Changes to a minibinder against bacterial DNA-binding protein HU

Target sequence, HU: MNKSELIDAVAEATGLSKTDSGKAVEAVFGGIESALKAGDEVRLPGFGTFAVKNRPARTGKNPRTGEPVEIAAAKAAAFKPGKGLKDALNG

Starting binder sequence, 70 residues: SQEEEEEEDLRLMLMMIAALMILLIAKKQGNKKLFKMGKKIAKDLIKEAKKRENPEIFEEIIELQKKAMQ

The site on the target had a nonpolar middle, formed by helix residues L6, F29, I32 and L36 and strand residues F47, F50 and F79, with P81, L85 and L89 to one side. Charged target residues, including K3, E5, E12, E33 and K37, lay around it. The binder had three helices: helix 1 ran across the middle, helix 2 lay along the target's N-terminal helix, and helix 3 reached target R55, P81 and L89. All structures and binding outcomes described here were computed by a predictive model, and none was measured. Each design was made from the best one so far, called the template, and compared with it. Changed positions are always the binder's.

Design 1 changed L to R at position 10 and M to Y at position 37. In silico, the pair lowered predicted affinity sharply. In the template, L10 on helix 1 rested against target E33, L36 and A77, and M37 on helix 2 against target D8, A9 and E12. The variant could not be placed reliably, so there were no new contacts to read. A charge in a partly nonpolar spot or a rigid ring against the target helix could each have been responsible. The starting binder remained the template.

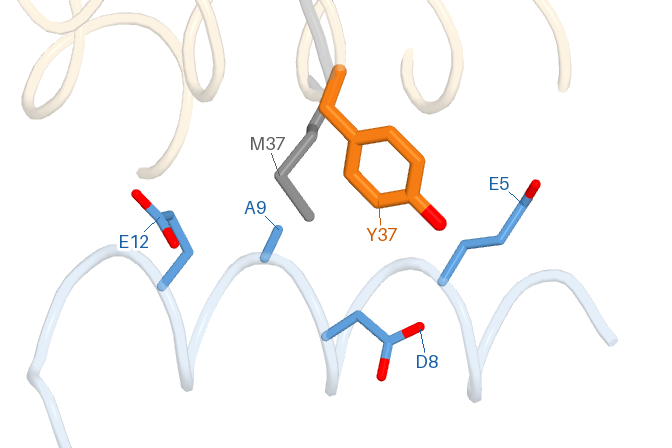
M to Y at position 37, laid onto the template's pose near target E5, D8, A9 and E12, with the old side chain gray, the new one orange and target residues blue. Throughout, dashed lines are the polar contacts of just the one model drawn; the description keeps to bonds found in a majority of the models.

Design 2 changed N to R at position 31 and I to V at position 61. Against the target, this made for a better predicted binder. Loop residue N31 had hydrogen bonded to target E12, whereas the longer arginine bonded to the backbone of both E12 and A13 and lay against A13. On helix 3, V61 settled against target F79, which isoleucine had only grazed. Better anchoring of the loop and a closer fit at the aromatic ring were both plausible contributors. This design became the template.

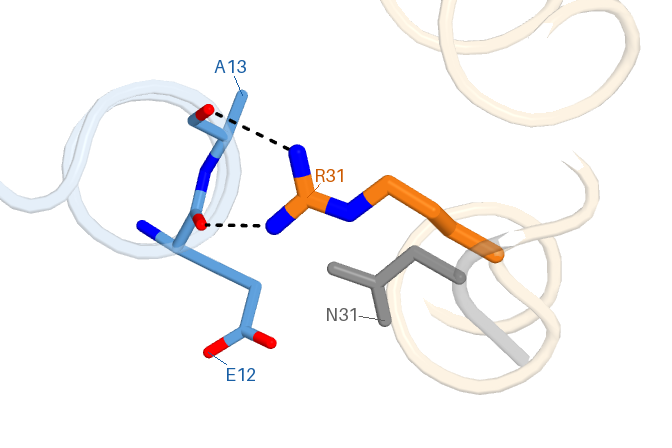
N to R at position 31, with target E12 and A13.

Design 3 changed K to S at position 33 and E to Y at position 48, both on helix 2. The variant was predicted to associate less readily than the template. K33 had lain against target E12 and formed a salt bridge with it, and E48 had touched target M1. Neither replacement held a lasting contact. Binder R31 took up a salt bridge with target E12 but stopped packing against A13, and apparently did not make up for the losses. Neither change was kept.

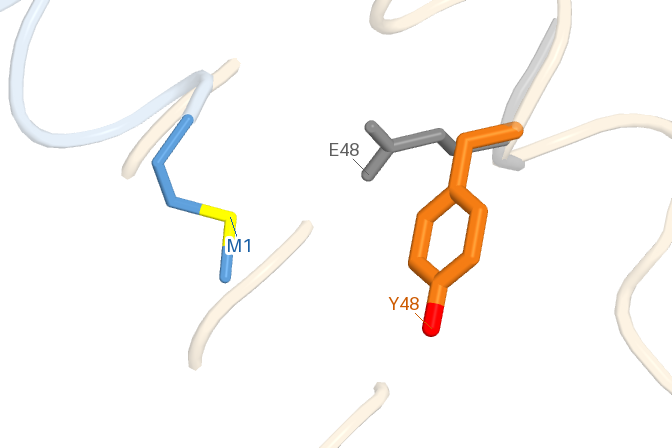
E to Y at position 48, with target M1.

Design 4 changed I to L at position 22 on helix 1. In silico, this lowered the expected affinity. Isoleucine had fitted against target A9 and V10, while leucine only brushed L6, A9, V10 and A13. The two side chains are equal in size and similarly nonpolar, so the result suggested that branching close to the backbone suited this patch. The template kept I22.

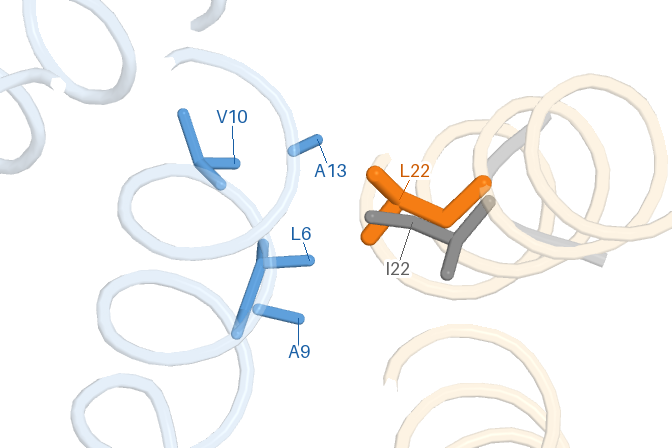
I to L at position 22, with target L6, A9, V10 and A13.

Design 5 changed M to F at position 13 and L to V at position 64. Together they made for a far worse binder in the prediction and were dropped. M13 had lightly touched target A77, A78 and F79, and phenylalanine pressed against these and F50, but nearby binder L10 lost target L36 and A77. On helix 3, the shorter V64 retained target L89 and gave up F79 and P81. The ring may have displaced part of helix 1, and the valine may have left a gap.

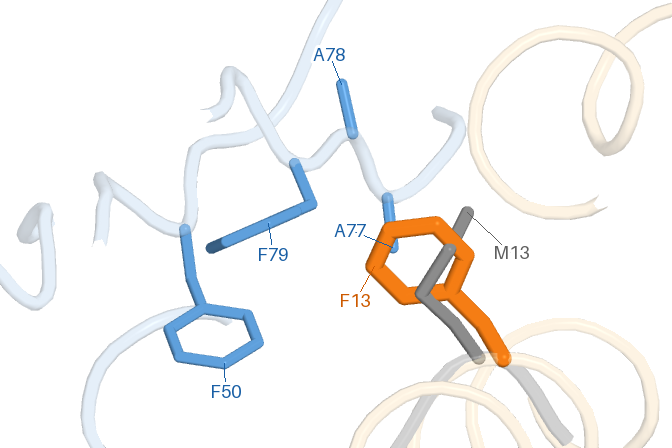
M to F at position 13, with target F50, A77, A78 and F79.

Design 6 changed L to E at position 14 on helix 1. This variant was modelled as associating far less readily, and the template stood. Leucine had sat among target F29, I32, E33 and F50. Glutamate lost F50 and brought its negative charge close to target E33, while binder R11 lost a salt bridge to target E26. The likely cost was stripping water from a carboxylate in a nonpolar pocket with another acid at its rim.

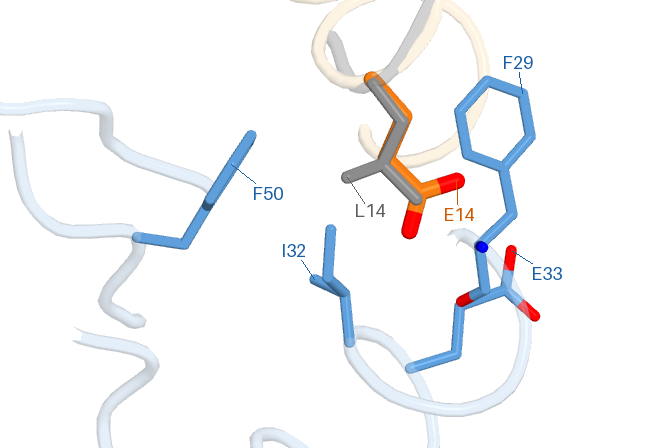
L to E at position 14, with target F29, I32, E33 and F50.

Design 7 changed R to E at position 11 and L to M at position 14. In silico, the pair raised predicted affinity. R11 had formed salt bridges with target E26 and E33 and leaned on F29, but it also sat near the positive target K3. Glutamate gave up those contacts and turned the repulsion into a salt bridge with K3. M14 kept target F29, I32 and F50 and no longer pressed on E33. The gain could have come from the charge reversal, from methionine's flexible fit, or from both. This design became the template.

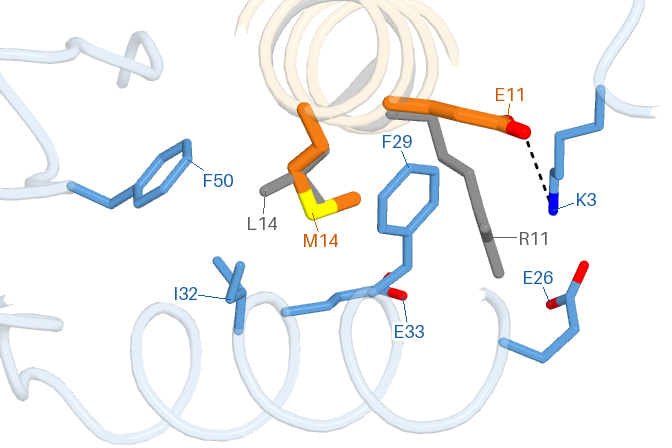
L to M at position 14 and R to E at position 11, with target K3, E26, F29, I32, E33 and F50.

Design 8 changed L to Y at position 10. Against the target, this made for a worse predicted binder. Tyrosine still met target E33 and A77 but lost L36, and binder M13 shifted from target F79 to A77. A flat ring with a polar tip probably fitted beside target L36 less well than the compact leucine, which was retained.

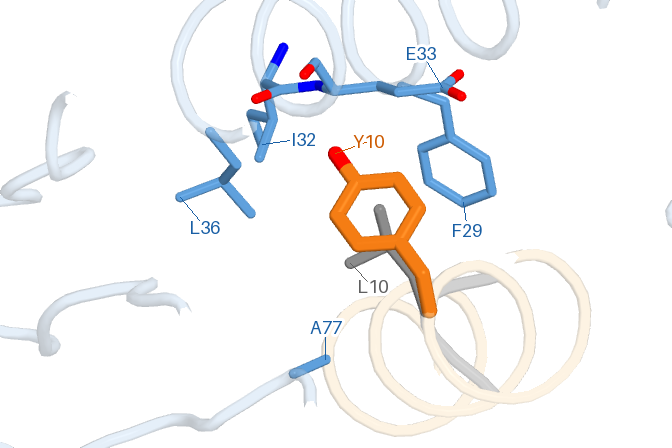
L to Y at position 10, with target F29, I32, E33, L36 and A77.

Design 9 changed I to F at position 17 on helix 1. The variant was expected to associate less readily and was set aside. Phenylalanine kept isoleucine's contacts with target F47, F50 and F79 and also reached L44, but binder V61 lost target F79. The ring may have crowded this aromatic cluster at the expense of helix 3, despite touching more of the target itself.

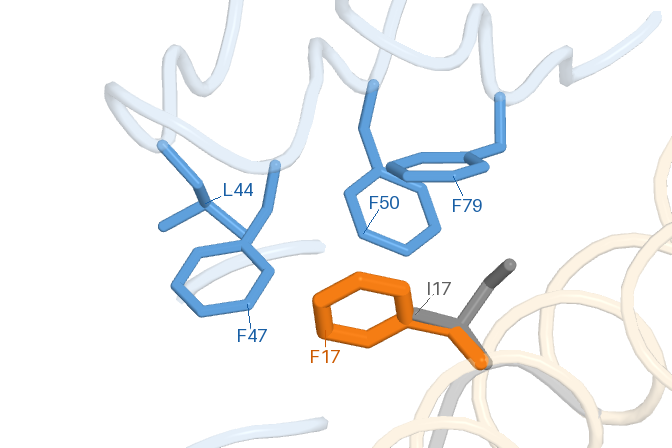
I to F at position 17, with target L44, F47, F50 and F79.

Design 10 changed M to L at position 14 and I to M at position 17. Computed affinity fell, and neither change was kept. The restored leucine touched target E33 again alongside F29, I32 and F50, and M17 met the same target phenylalanines as isoleucine had. Nearby, binder L10 lost target A77 and binder M13 lost target F79. This suggested a small shift in the seating of helix 1, which either change could have caused.

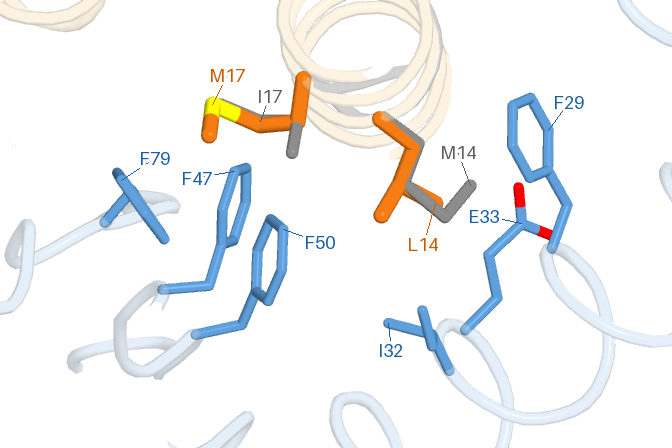
M to L at position 14 and I to M at position 17, with target F29, I32, E33, F47, F50 and F79.

Design 11 changed I to W at position 41 and V to I at position 61. The pair made for a much worse binder in silico and was discarded. In the template, I41 on helix 2 lay against target E5, and V61 against target F79. No trustworthy bound arrangement emerged for the variant. Since the starting binder had docked with I61, the bulky tryptophan was the likelier cause, though it was not tested alone.

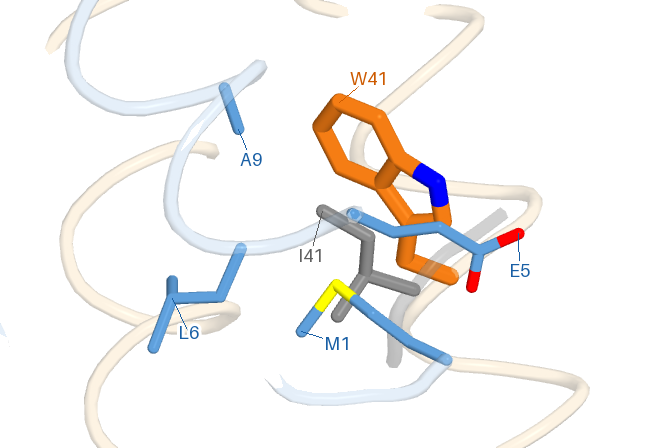
I to W at position 41, with target M1, E5, L6 and A9.

Design 12 changed E to T at position 60 on helix 3. The variant was predicted to associate about as readily as the template. Threonine rested on target P81 just as glutamate had. Elsewhere, binder L64 gained target F79, binder M13 traded F79 for A77, and binder I22 lost target V10. The contact with the proline seemed to need neither a long side chain nor a charge. The template kept E60.

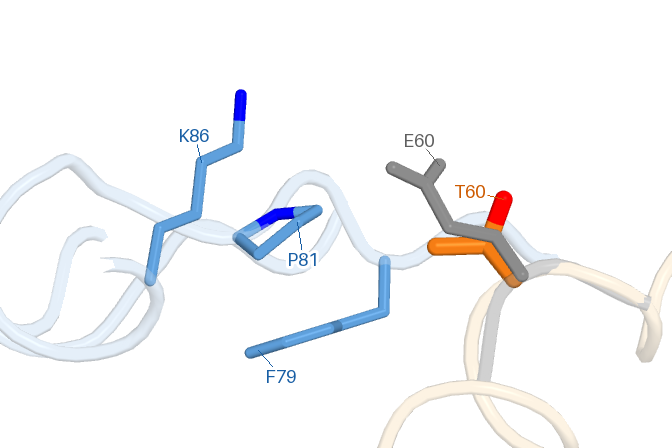
E to T at position 60, with target F79, P81 and K86.

Design 13 changed K to D at position 33 and L to M at position 45. In silico, these lowered the expected affinity, and both were dropped. Aspartate lost the lysine's salt bridge to target E12 and found no stable partner, and binder R31 stopped packing against target A13. M45 touched target M1 as leucine had. An acid is a poor match for target E12, and the loss echoed design 3, although each of these designs carried a second change.

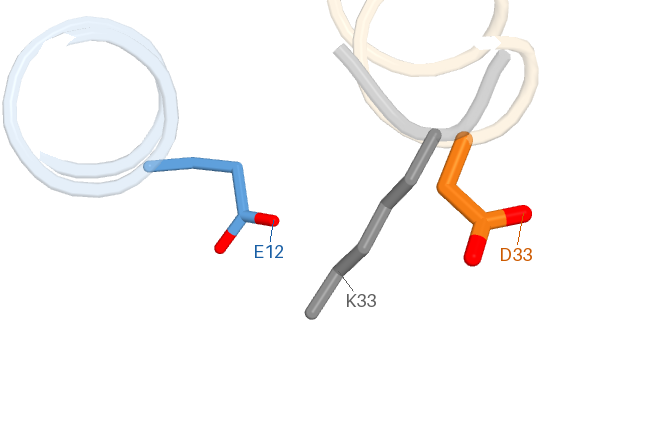
K to D at position 33, with target E12.

Design 14 changed E to K at position 7, near the start of helix 1. Against the target, this made for an essentially unchanged binder in the prediction. Glutamate had formed a salt bridge with target K37 while sitting close to the like charge of E33. Lysine only skimmed E33. Removing an attraction and a repulsion together may have roughly cancelled out. E7 stayed in the template.

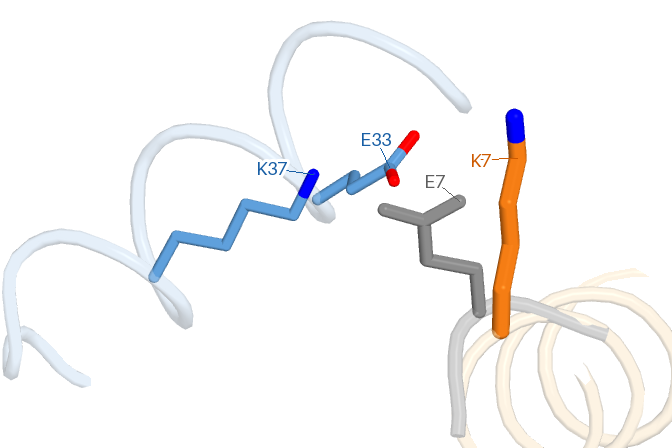
E to K at position 7, with target E33 and K37.

Design 15 changed E to G at position 48. This variant was computed to associate far less readily and was not carried forward. E48 had made only glancing contact with target M1 in the template, and the variant had no dependable pose, so contacts did not explain the size of the drop. Glycine favors helices poorly and may have destabilized helix 2.

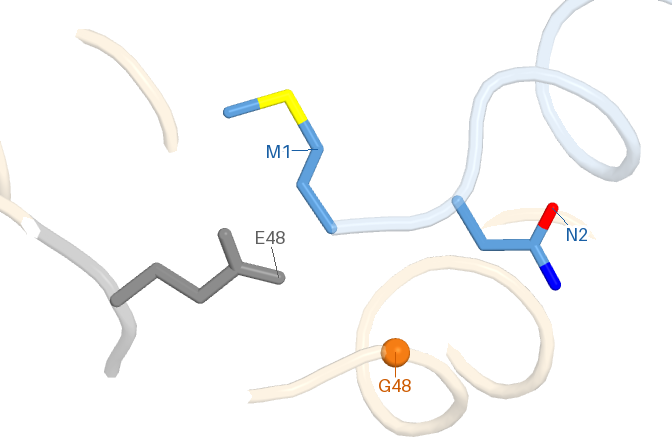
E to G at position 48, laid onto the template's pose near target M1 and N2.

Design 16 changed I to V at position 17. In silico, this raised predicted affinity. Valine, smaller by a methylene group, kept the contacts with target F47, F50 and F79, and binder M13 gained target A77. Read alongside the phenylalanine and methionine tried here, this suggested that a smaller nonpolar side chain let helix 1 sit more comfortably against the target's strands. This design became the template.

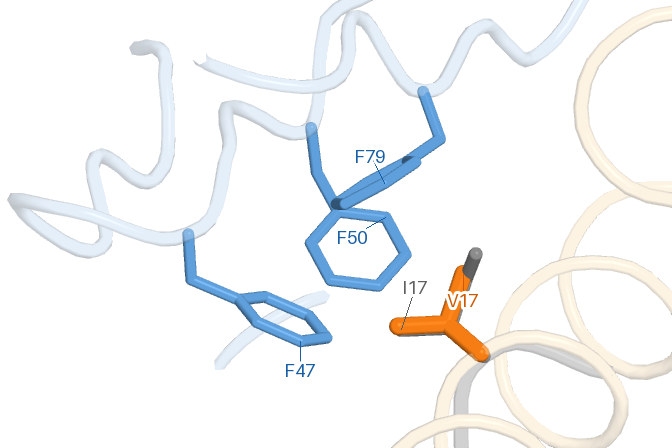
I to V at position 17, with target F47, F50 and F79.

Design 17 changed L to G at position 24 and L to V at position 34. Against the target, the pair made for a far worse predicted binder, and the template stood. On helix 1, glycine lost the leucine's contact with target L89. On helix 2, valine kept target E12 and A13 but no longer reached A9. Both changes removed nonpolar surface and introduced residues less suited to a helix, so either or both could have mattered.

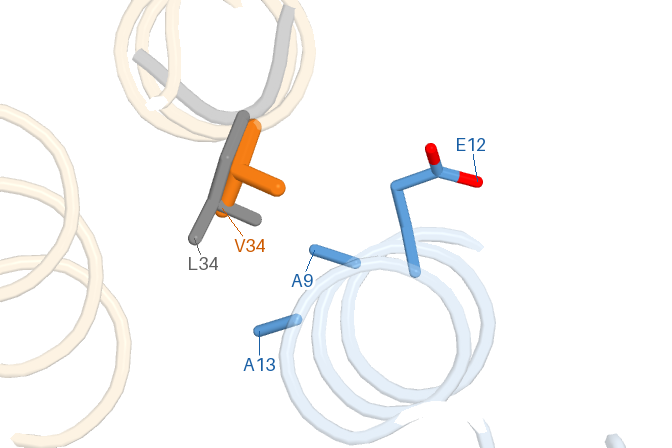
L to V at position 34, with target A9, E12 and A13.

Design 18 changed I to N at position 57 and A to V at position 68, both on helix 3. The variant was expected to associate about as readily as the template and was not adopted. I57 had grazed target A76 and A77, and asparagine grazed only A76. V68 made fuller contact with target L89 than alanine had, while binder L24 lost its own contact there. Position 57 appeared peripheral, and the exchange at L89 may have balanced out.

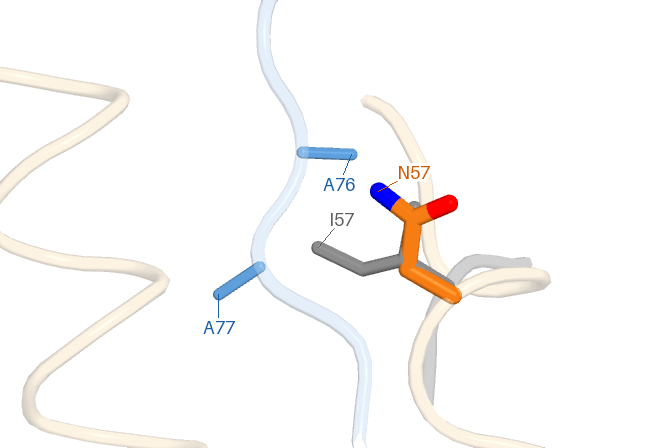
I to N at position 57, with target A76 and A77.

Design 19 changed M to F at position 13 and A to V at position 68. Computed affinity fell steeply, and neither change was kept. M13 had lain against target A77 and F79, whereas phenylalanine met F50, A78 and F79. Along helix 1, binder E6, L10 and M14 lost their packing against target K75, A77 and F50, respectively. V68 again touched target L89. Because V68 had been tolerated in design 18 and F13 had also featured in the large drop of design 5, the ring displacing its neighbors was the likeliest explanation.

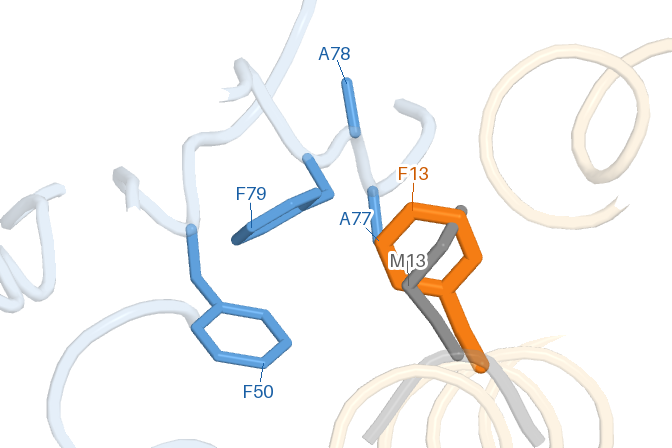
M to F at position 13, with target F50, A77, A78 and F79.

Design 16 was the best overall. It carried R to E at position 11, L to M at position 14, I to V at position 17, N to R at position 31 and I to V at position 61. It was predicted to be a far better binder than the starting sequence, and its interface was modelled with confidence.

Final binder sequence: SQEEEEEEDLELMMMMVAALMILLIAKKQGRKKLFKMGKKIAKDLIKEAKKRENPEIFEEVIELQKKAMQ

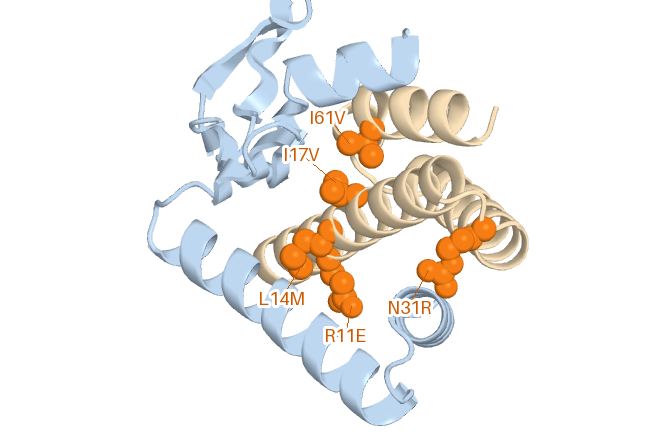
The whole final complex, with the target pale blue, the binder pale orange and the side chains that differ from the start as orange spheres.

The predictions favored a nonpolar face of moderate bulk on binder helix 1: leucine at 10 against target L36, methionine at 13 against target A77 and F79, and a nonpolar residue such as methionine at 14 among target F29, I32 and F50. Single changes supported a small valine at 17 against target F47, F50 and F79, and isoleucine over leucine at 22. Binder L24, L34, M37, I41, V61 and L64 extended this packing. At the rim, the favored design had glutamate at 11 for target K3, arginine at 31 for the backbone of target E12 and A13, and lysine at 33 for the charge of E12, though none of these positions was changed alone. Positions 7, 57, 60 and 68 appeared more tolerant.

The predictions disfavored an acid at 14, aromatic rings at 10 and 17, and glycine at 48. With less certainty, since the evidence came from paired changes, they also disfavored arginine at 10, aromatic rings at 13, 37 and 41, loss of the positive charge at 33, and shortening the leucines at 24, 34 and 64.